Q: The target is the bacterial acyl-coenzyme A thioesterase PaaI: MTPDERATRSAAAMWAGDAASQHMGMTIDEIAPGRAVLSMQVQPHHLNGHGICHGGFIFTLADSAFAFACNSYNQLTVAQENQITFLAPGRAGERLTATALEQVRAGRSGVYDVTVTGDDGRTVALMRGLSRSVRGQHFAEETSADGQGRP

The starting binder is a nanobody: AVQLQASGGGFVQPGGSLRLSCAASGFTFDEQRFGWFRQAPGKEREFVSYIYKGGYITYYEDSVKGRFTISRDNSKNTVYLQMNSLRAEDTATYYCAAAAEYIRFREPNEYKYWGQGTQVTVSS

Predicted complex (target, then binder):
Amino acid sequence: MTPDERATRSAAAMWAGDAASQHMGMTIDEIAPGRAVLSMQVQPHHLNGHGICHGGFIFTLADSAFAFACNSYNQLTVAQENQITFLAPGRAGERLTATALEQVRAGRSGVYDVTVTGDDGRTVALMRGLSRSVRGQHFAEETSADGQGRP
Amino acid sequence: AVQLQASGGGFVQPGGSLRLSCAASGFTFDEQRFGWFRQAPGKEREFVSYIYKGGYITYYEDSVKGRFTISRDNSKNTVYLQMNSLRAEDTATYYCAAAAEYIRFREPNEYKYWGQGTQVTVSS
């Protein structure tokens, strides 16, 4: 199995039970080892009292992109810490895109940067995610040359 | 040269089924993601369905969800659209399209390669 195939199978397995991302209207637009692009349309029920996308929903989009990126190796991986900075509003009716990219993976820990952009390429938010791998796989796979590490 | 050959269109009664095929050549098929689009007379080309590399990730326009199924067969370098429970509103020319890199898959303008259309007509 190639790394790209492992990444797409991991994403599909996670997506099947991801009611939160599906309810938000997200799609997986791109997946690769350590990289994921997700997007969603800002719908009326996503708006806060100022008429822009609620920061919590922008965070949810960024968090989902991070989760798919860090789980792209068929090893169950959870969020340990996320820090988000909001730089511009997410506008009503706009399609927001979150691009998650691995910076480093060391042992059971991973560091990921997520950029959320608007339709015009404007940076809406930046998030740093810290991941922790745990025991288990998303789908049954034989032991690879790089091994399934013990916790 | 890259070629996409769409086929399988025809006349069908409401409630009927058709299977469209898109045979592809001239690139590494396994690296491509594919979309189906349709265009009725006087209307803009609209997104129907999408299949990512590997075939595990698919998306559908809301109006066709549950009725249409996109699939791919890498051994035959072919993408399929199984269309069930067809309605008059599904009447259009159907096009397949391909891209090798990240794109916003609902946007026709982002696909690099296009097949010739195949006509689907749903009428009593």
């Amino acid at each position: 199995m190639t790394p790209d195939e492992r990444a797409t199978r991991s994403a599909a397995a996670m997506w099947a039970g991801d009611a939160a991302s599906q309810h938000m209207g997200m799609t997986i637009d791109e997946i690769a080892p350590g990289r994921a692009v997700l997007s969603m349309q800002v719908q009326p029920h996503h708006l806060n009292g100022h008429g822009i996308c609620h920061g919590g929903f922008i965070f949810t989009l960024a968090d989902s992109a991070f989760a798919f990126a860090c789980n792209s190796y068929n090893q169950l991986t959870v969020a340990q810490e996320n820090q988000i900075t909001f730089l511009a509003p997410g506008r009503a009716g706009e399609r927001l895109t979150a691009t998650a990219l691995e910076q480093v993976r060391a042992g059971r820990s991973g560091v990921y940067d997520v950029t959320v952009t608007g339709d015009d390429g404007r940076t809406v938010a930046l998030m740093r995610g810290l991941s922790r791998s745990v025991r288990g796989q998303h789908f049954a796979e034989e032991t690879s040359a790089d091994g399934q590490g013990r916790p | 040269a890259v070629q996409l050959q769409a086929s399988g269109g025809g006349f069908v009664q409401p409630g009927g089924s058709l299977r469209l095929s898109c045979a592809a050549s001239g690139f590494t098929f396994d690296e491509q993601r594919f979309g189906w689009f349709r265009q009725a007379p006087g209307k803009e080309r609209e997104f129907v369905s999408y299949i990512y590399k590997g075939g595990y990730i698919t998306y559908y326009e809301d109006s066709v969800k549950g009725r249409f199924t996109i699939s791919r067969d890498n051994s035959k370098n072919t993408v399929y659209l199984q269309m069930n429970s067809l309605r008059a509103e599904d009447t259009a020319t159907y096009y397949c399209a391909a891209a090798a890199e990240y794109i916003r898959f609902r946007e026709p303008n982002e696909y690099k390669y296009w097949g010739q259309g195949t006509q689907v007509t749903v009428s009593s």

How does it sit?

A: Its CDR loops cover a patch of helix and strand. Numbered sequentially along each chain, binder R33 and K53 form salt bridges with target E30 and D4, respectively, while binder Y52, Y56, Y59, Y102 and F105 lay their rings on the surface. Every structure and effect on binding here comes from computation, not experiment. Each candidate is compared with the template, the best design so far.

Q: Which direction does binding move with Y59L?

A: Sharply downward, in the prediction. In CDR2, Y59 rests against target T27 and I28 and hydrogen-bonds to the latter's backbone. The candidate has no reliable pose, perhaps because leucine lacks both the reach and the hydroxyl.

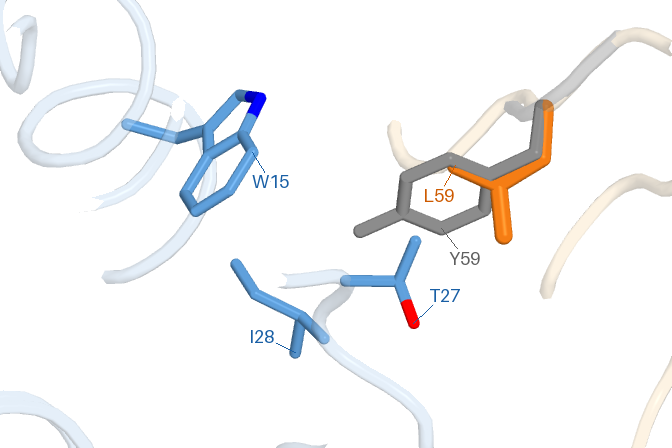
Y59L laid onto the template's pose, with the old side chain gray, the new one orange, and target W15, T27 and I28 blue. Only one of the repeated predictions is pictured each time, with dashes for its possible hydrogen bonds; only those that persist from model to model count as bonds in the text.

Q: Is binding preserved in the R33N candidate?

A: No, predicted binding is greatly reduced. R33 in CDR1 pairs with target E30. Short, neutral asparagine cannot make that salt bridge, which may be why no convincing pose emerges.

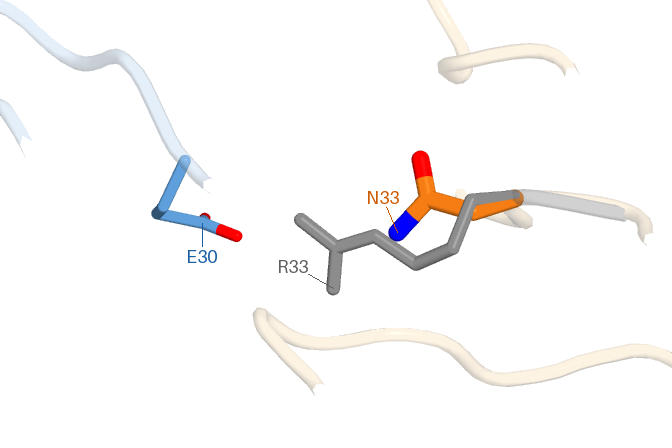
R33N laid onto the template's pose, beside target E30.

Q: What's the binding outcome of K53S with F105Y?

A: A large predicted reduction. Serine removes the CDR2 charge that meets target D4, while tyrosine adds a hydroxyl to the CDR3 ring lying on target T27 and D29. The pose becomes uncertain, and neither substitution can be blamed alone.

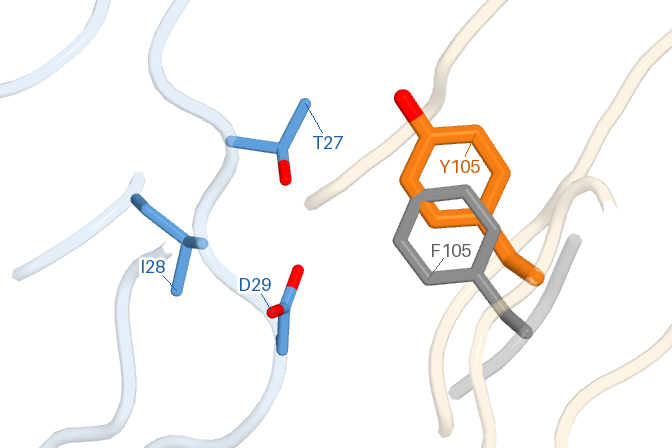
F105Y beside target T27, I28 and D29.

Q: Is K53Y with F105H positive, negative or null for affinity?

A: Strongly negative, by prediction. Again the charge facing target D4 goes, this time with a smaller, more polar ring at the position facing target T27 and D29. Either could matter, and there is no dependable pose to interpret.

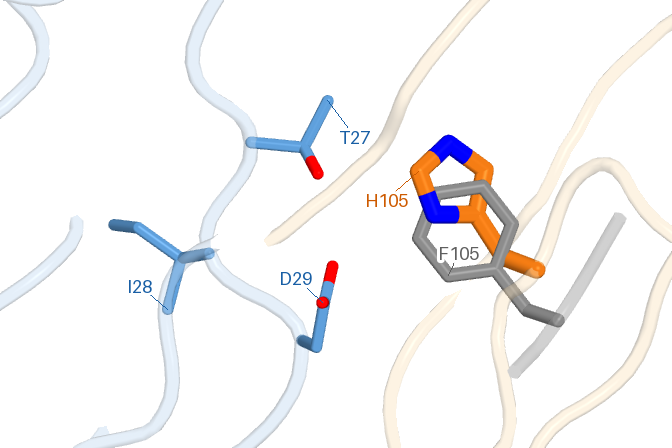
F105H beside target T27, I28 and D29.

Q: Is Y102R worth pursuing?

A: Yes, it is predicted to bind better and becomes the template. This CDR3 arginine keeps tyrosine's packing against target D29, E30 and V37, and adds a backbone hydrogen bond to target E30. A positive charge plausibly suits these acidic neighbors. Binder Y56 gains packing against target E5, and binder Y59 trades packing on target I28 for target W15.

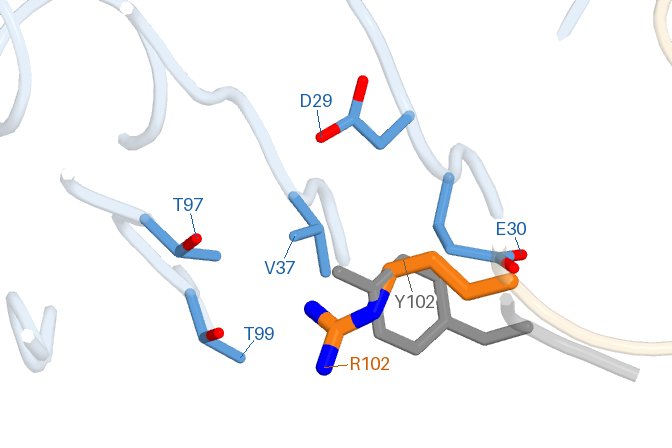
Y102R beside target D29, E30 and V37.

Q: Which way does binding move with G54Y?

A: Upward, as modelled, so it is carried forward. The CDR2 glycine has no consistent contact, whereas tyrosine lies against target D4, E5 and T8 and hydrogen-bonds to that aspartate, apparently covering unused helix surface. Binder I57 gains contact with target T8, and binder K53's salt bridge to target D4 shows up again, though binder Y59 leaves target W15.

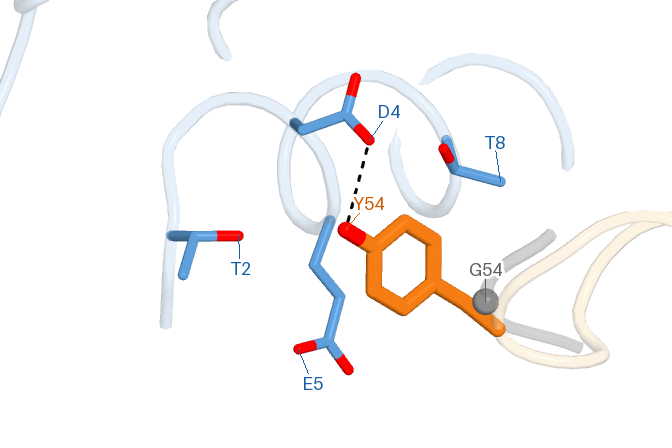
G54Y beside target D4, E5 and T8.

Q: Does E101R preserve binding?

A: Yes, predicted binding is essentially preserved, and the template stays. Either side chain at this CDR3 position only grazes target E30, probably too lightly for the charge reversal to matter.

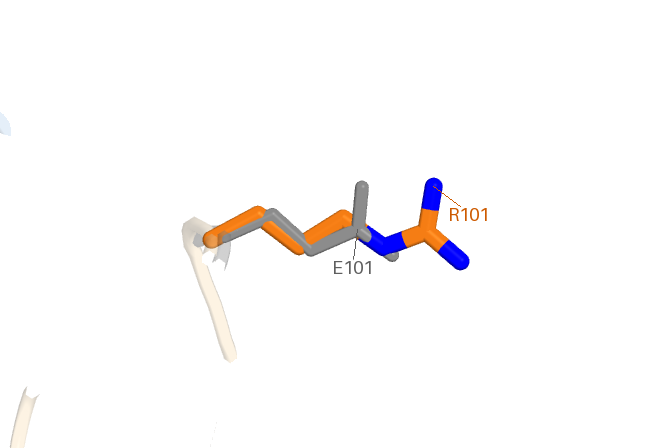
E101R, with no target residue close enough to draw.

Q: What's the outcome of N109E?

A: No meaningful shift is predicted, so it is not kept. Neither asparagine nor glutamate holds a target contact from this part of CDR3.

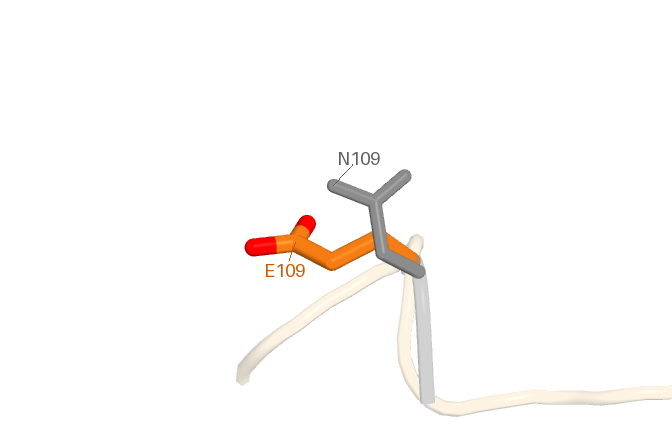
N109E, with no target residue close enough to draw.

Q: How would you rate Y59R for affinity?

A: Negative, in the prediction. Tyrosine rests on target T27 and bonds to the backbone of target I28, while arginine merely brushes them and target W15. Binder I57 also loses target T8. Since leucine fares poorly too, the site seems to favor a ring with a hydroxyl over length or hydrophobicity alone.

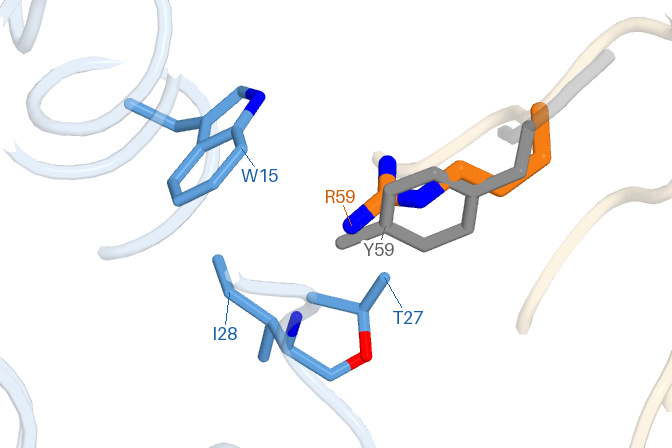
Y59R beside target W15, T27 and I28.

Q: Is A100S with R106E worth pursuing?

A: Yes, it is expected to bind better, and both substitutions enter the template. Neither new CDR3 residue contacts the target steadily. However, binder R106 no longer puts a positive charge near target R95, and binder R104 gains a salt bridge to target D29 and a hydrogen bond to target S39, despite itself approaching target R95. The benefit may come from the loop settling differently, but it cannot be assigned to either substitution.

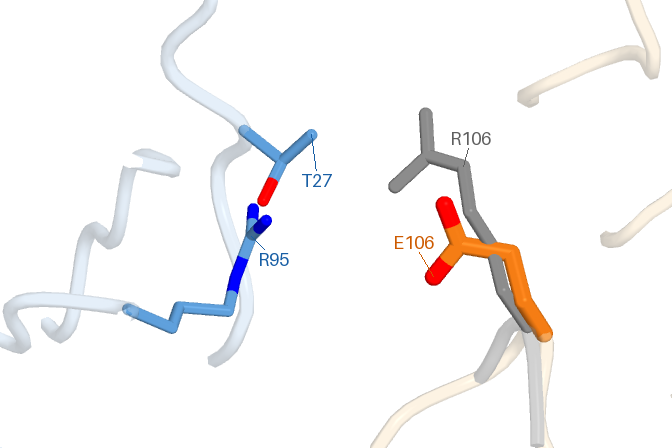
R106E beside target T27 and R95.

Q: Which direction does binding take with Y52N?

A: Steeply downward, as computed. In CDR2, Y52 lies against target T8, E30 and I31, hydrogen-bonding to the glutamate and the isoleucine's backbone. Asparagine is probably too small to span helix and strand this way, and the candidate cannot be placed reliably.

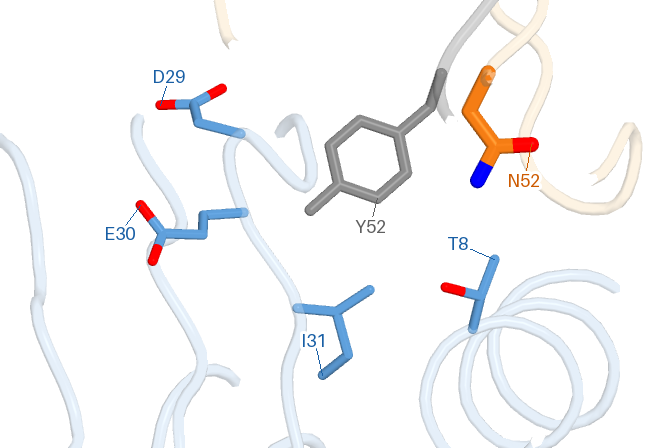
Y52N beside target T8, E30 and I31.

Q: Is binding preserved with R33F?

A: No, it is predicted to fall. Phenylalanine gives up the salt bridge to target E30 and finds no lasting contact. Binder R102 pairs with that glutamate instead, apparently without making up the loss. Together with R33N, this suggests the position needs its charge.

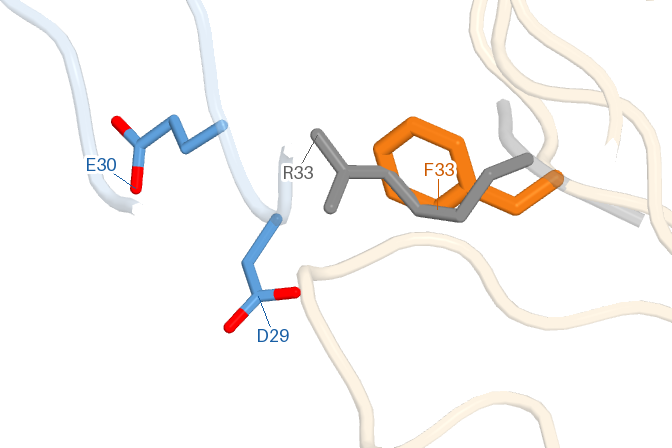
R33F beside target D29 and E30.

Q: What's the binding outcome of Y56Q?

A: A predicted reduction. This CDR2 tyrosine covers target E5, T8 and R9 and hydrogen-bonds to the glutamate. Glutamine retains only target R9. Binder Y59 regains target W15, but binder I57 loses target T8, and binder R104 loses its bonds to target D29 and S39. The ring may therefore help seat the wider interface.

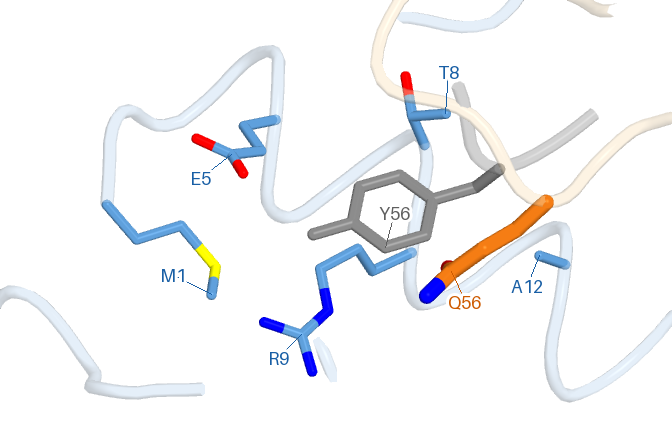
Y56Q beside target E5, T8 and R9.

Q: Rate Y52V with R102L as positive, negative or null for affinity.

A: The prediction is strongly negative. Valine cannot make tyrosine's hydrogen bonds to target E30 and I31, and leucine removes the positive charge beside target D29 and E30. No trustworthy pose results. Y52N suggests that losing the tyrosine could suffice, but this pair does not separate the effects.

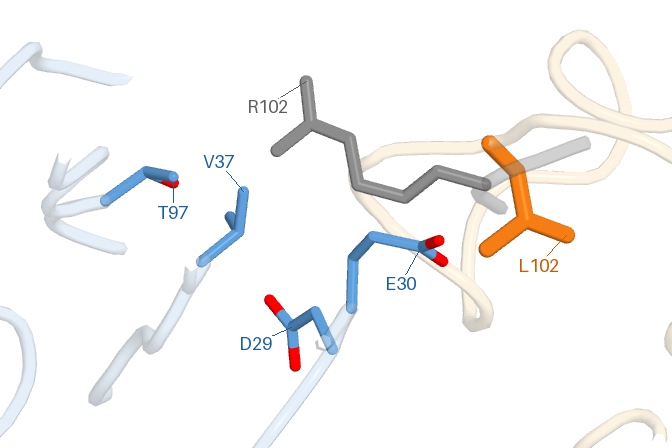
R102L beside target D29, E30 and V37.

Q: Is I57W worth pursuing?

A: No, it is predicted to bind far worse. In CDR2, isoleucine fits against target T8, A12 and I28, and tryptophan also reaches target A11, W15 and I31. Binder K53 gains a salt bridge to target E30, and binder Y56 touches target A12. Yet Y56 loses its hydrogen bond to target E5, while binder Y52 and Y54 lose packing on target I31 and D4, respectively. The bulky ring seems to win its contacts by displacing its neighbors.

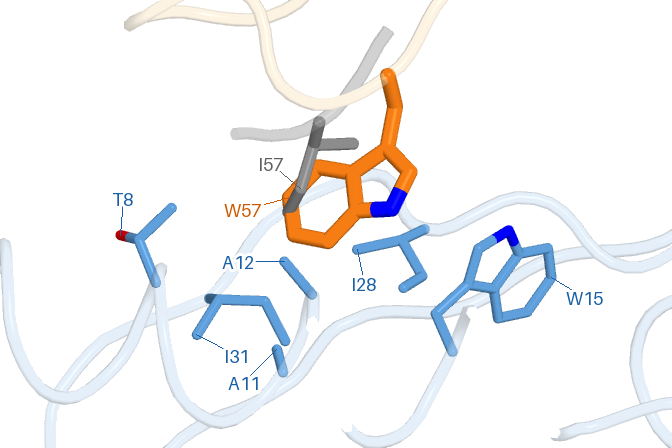
I57W beside target T8, A11, A12, W15, I28 and I31.

Q: Which design is best overall?

A: The one carrying G54Y, A100S, Y102R and R106E, which has a confidently modelled interface and is predicted to bind far better than the start: AVQLQASGGGFVQPGGSLRLSCAASGFTFDEQRFGWFRQAPGKEREFVSYIYKYGYITYYEDSVKGRFTISRDNSKNTVYLQMNSLRAEDTATYYCAAASERIRFEEPNEYKYWGQGTQVTVSS

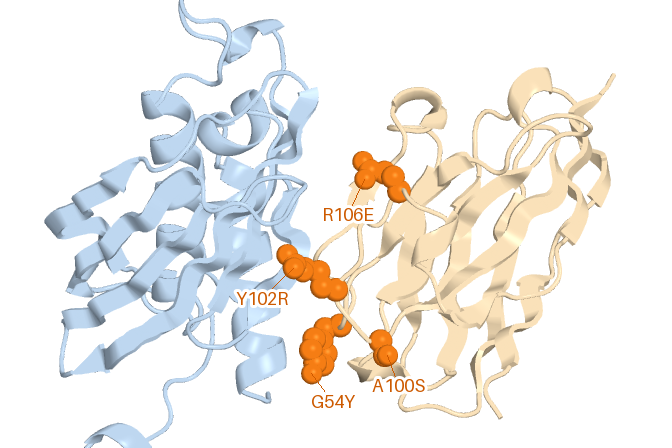
The final complex, with the target pale blue, the binder pale orange and the side chains that differ from the start as orange spheres.

Q: What does this target want from a binder?

A: The predictions favor CDR2 tyrosines that both pack and hydrogen-bond: Y54 and Y56 on the target helix, Y59 on the strand, and Y52 across both, with a moderately sized hydrophobic side chain, I57, among them. They also favor positive side chains facing the target's acids: binder R33 at target E30, binder R102 and R104 around target D29, and probably binder K53 at target D4. Binder F105 supplies a ring against target T27, though its role and that of binder K53 are never isolated.

They disfavor replacing the tyrosines at binder positions 52, 56 and 59, removing the charge at 33, or crowding 57 with tryptophan. Serine at 100 with glutamate at 106 is favored as a pair, while the charge changes at 101 and 109, where there is little or no contact, offer no predicted gain.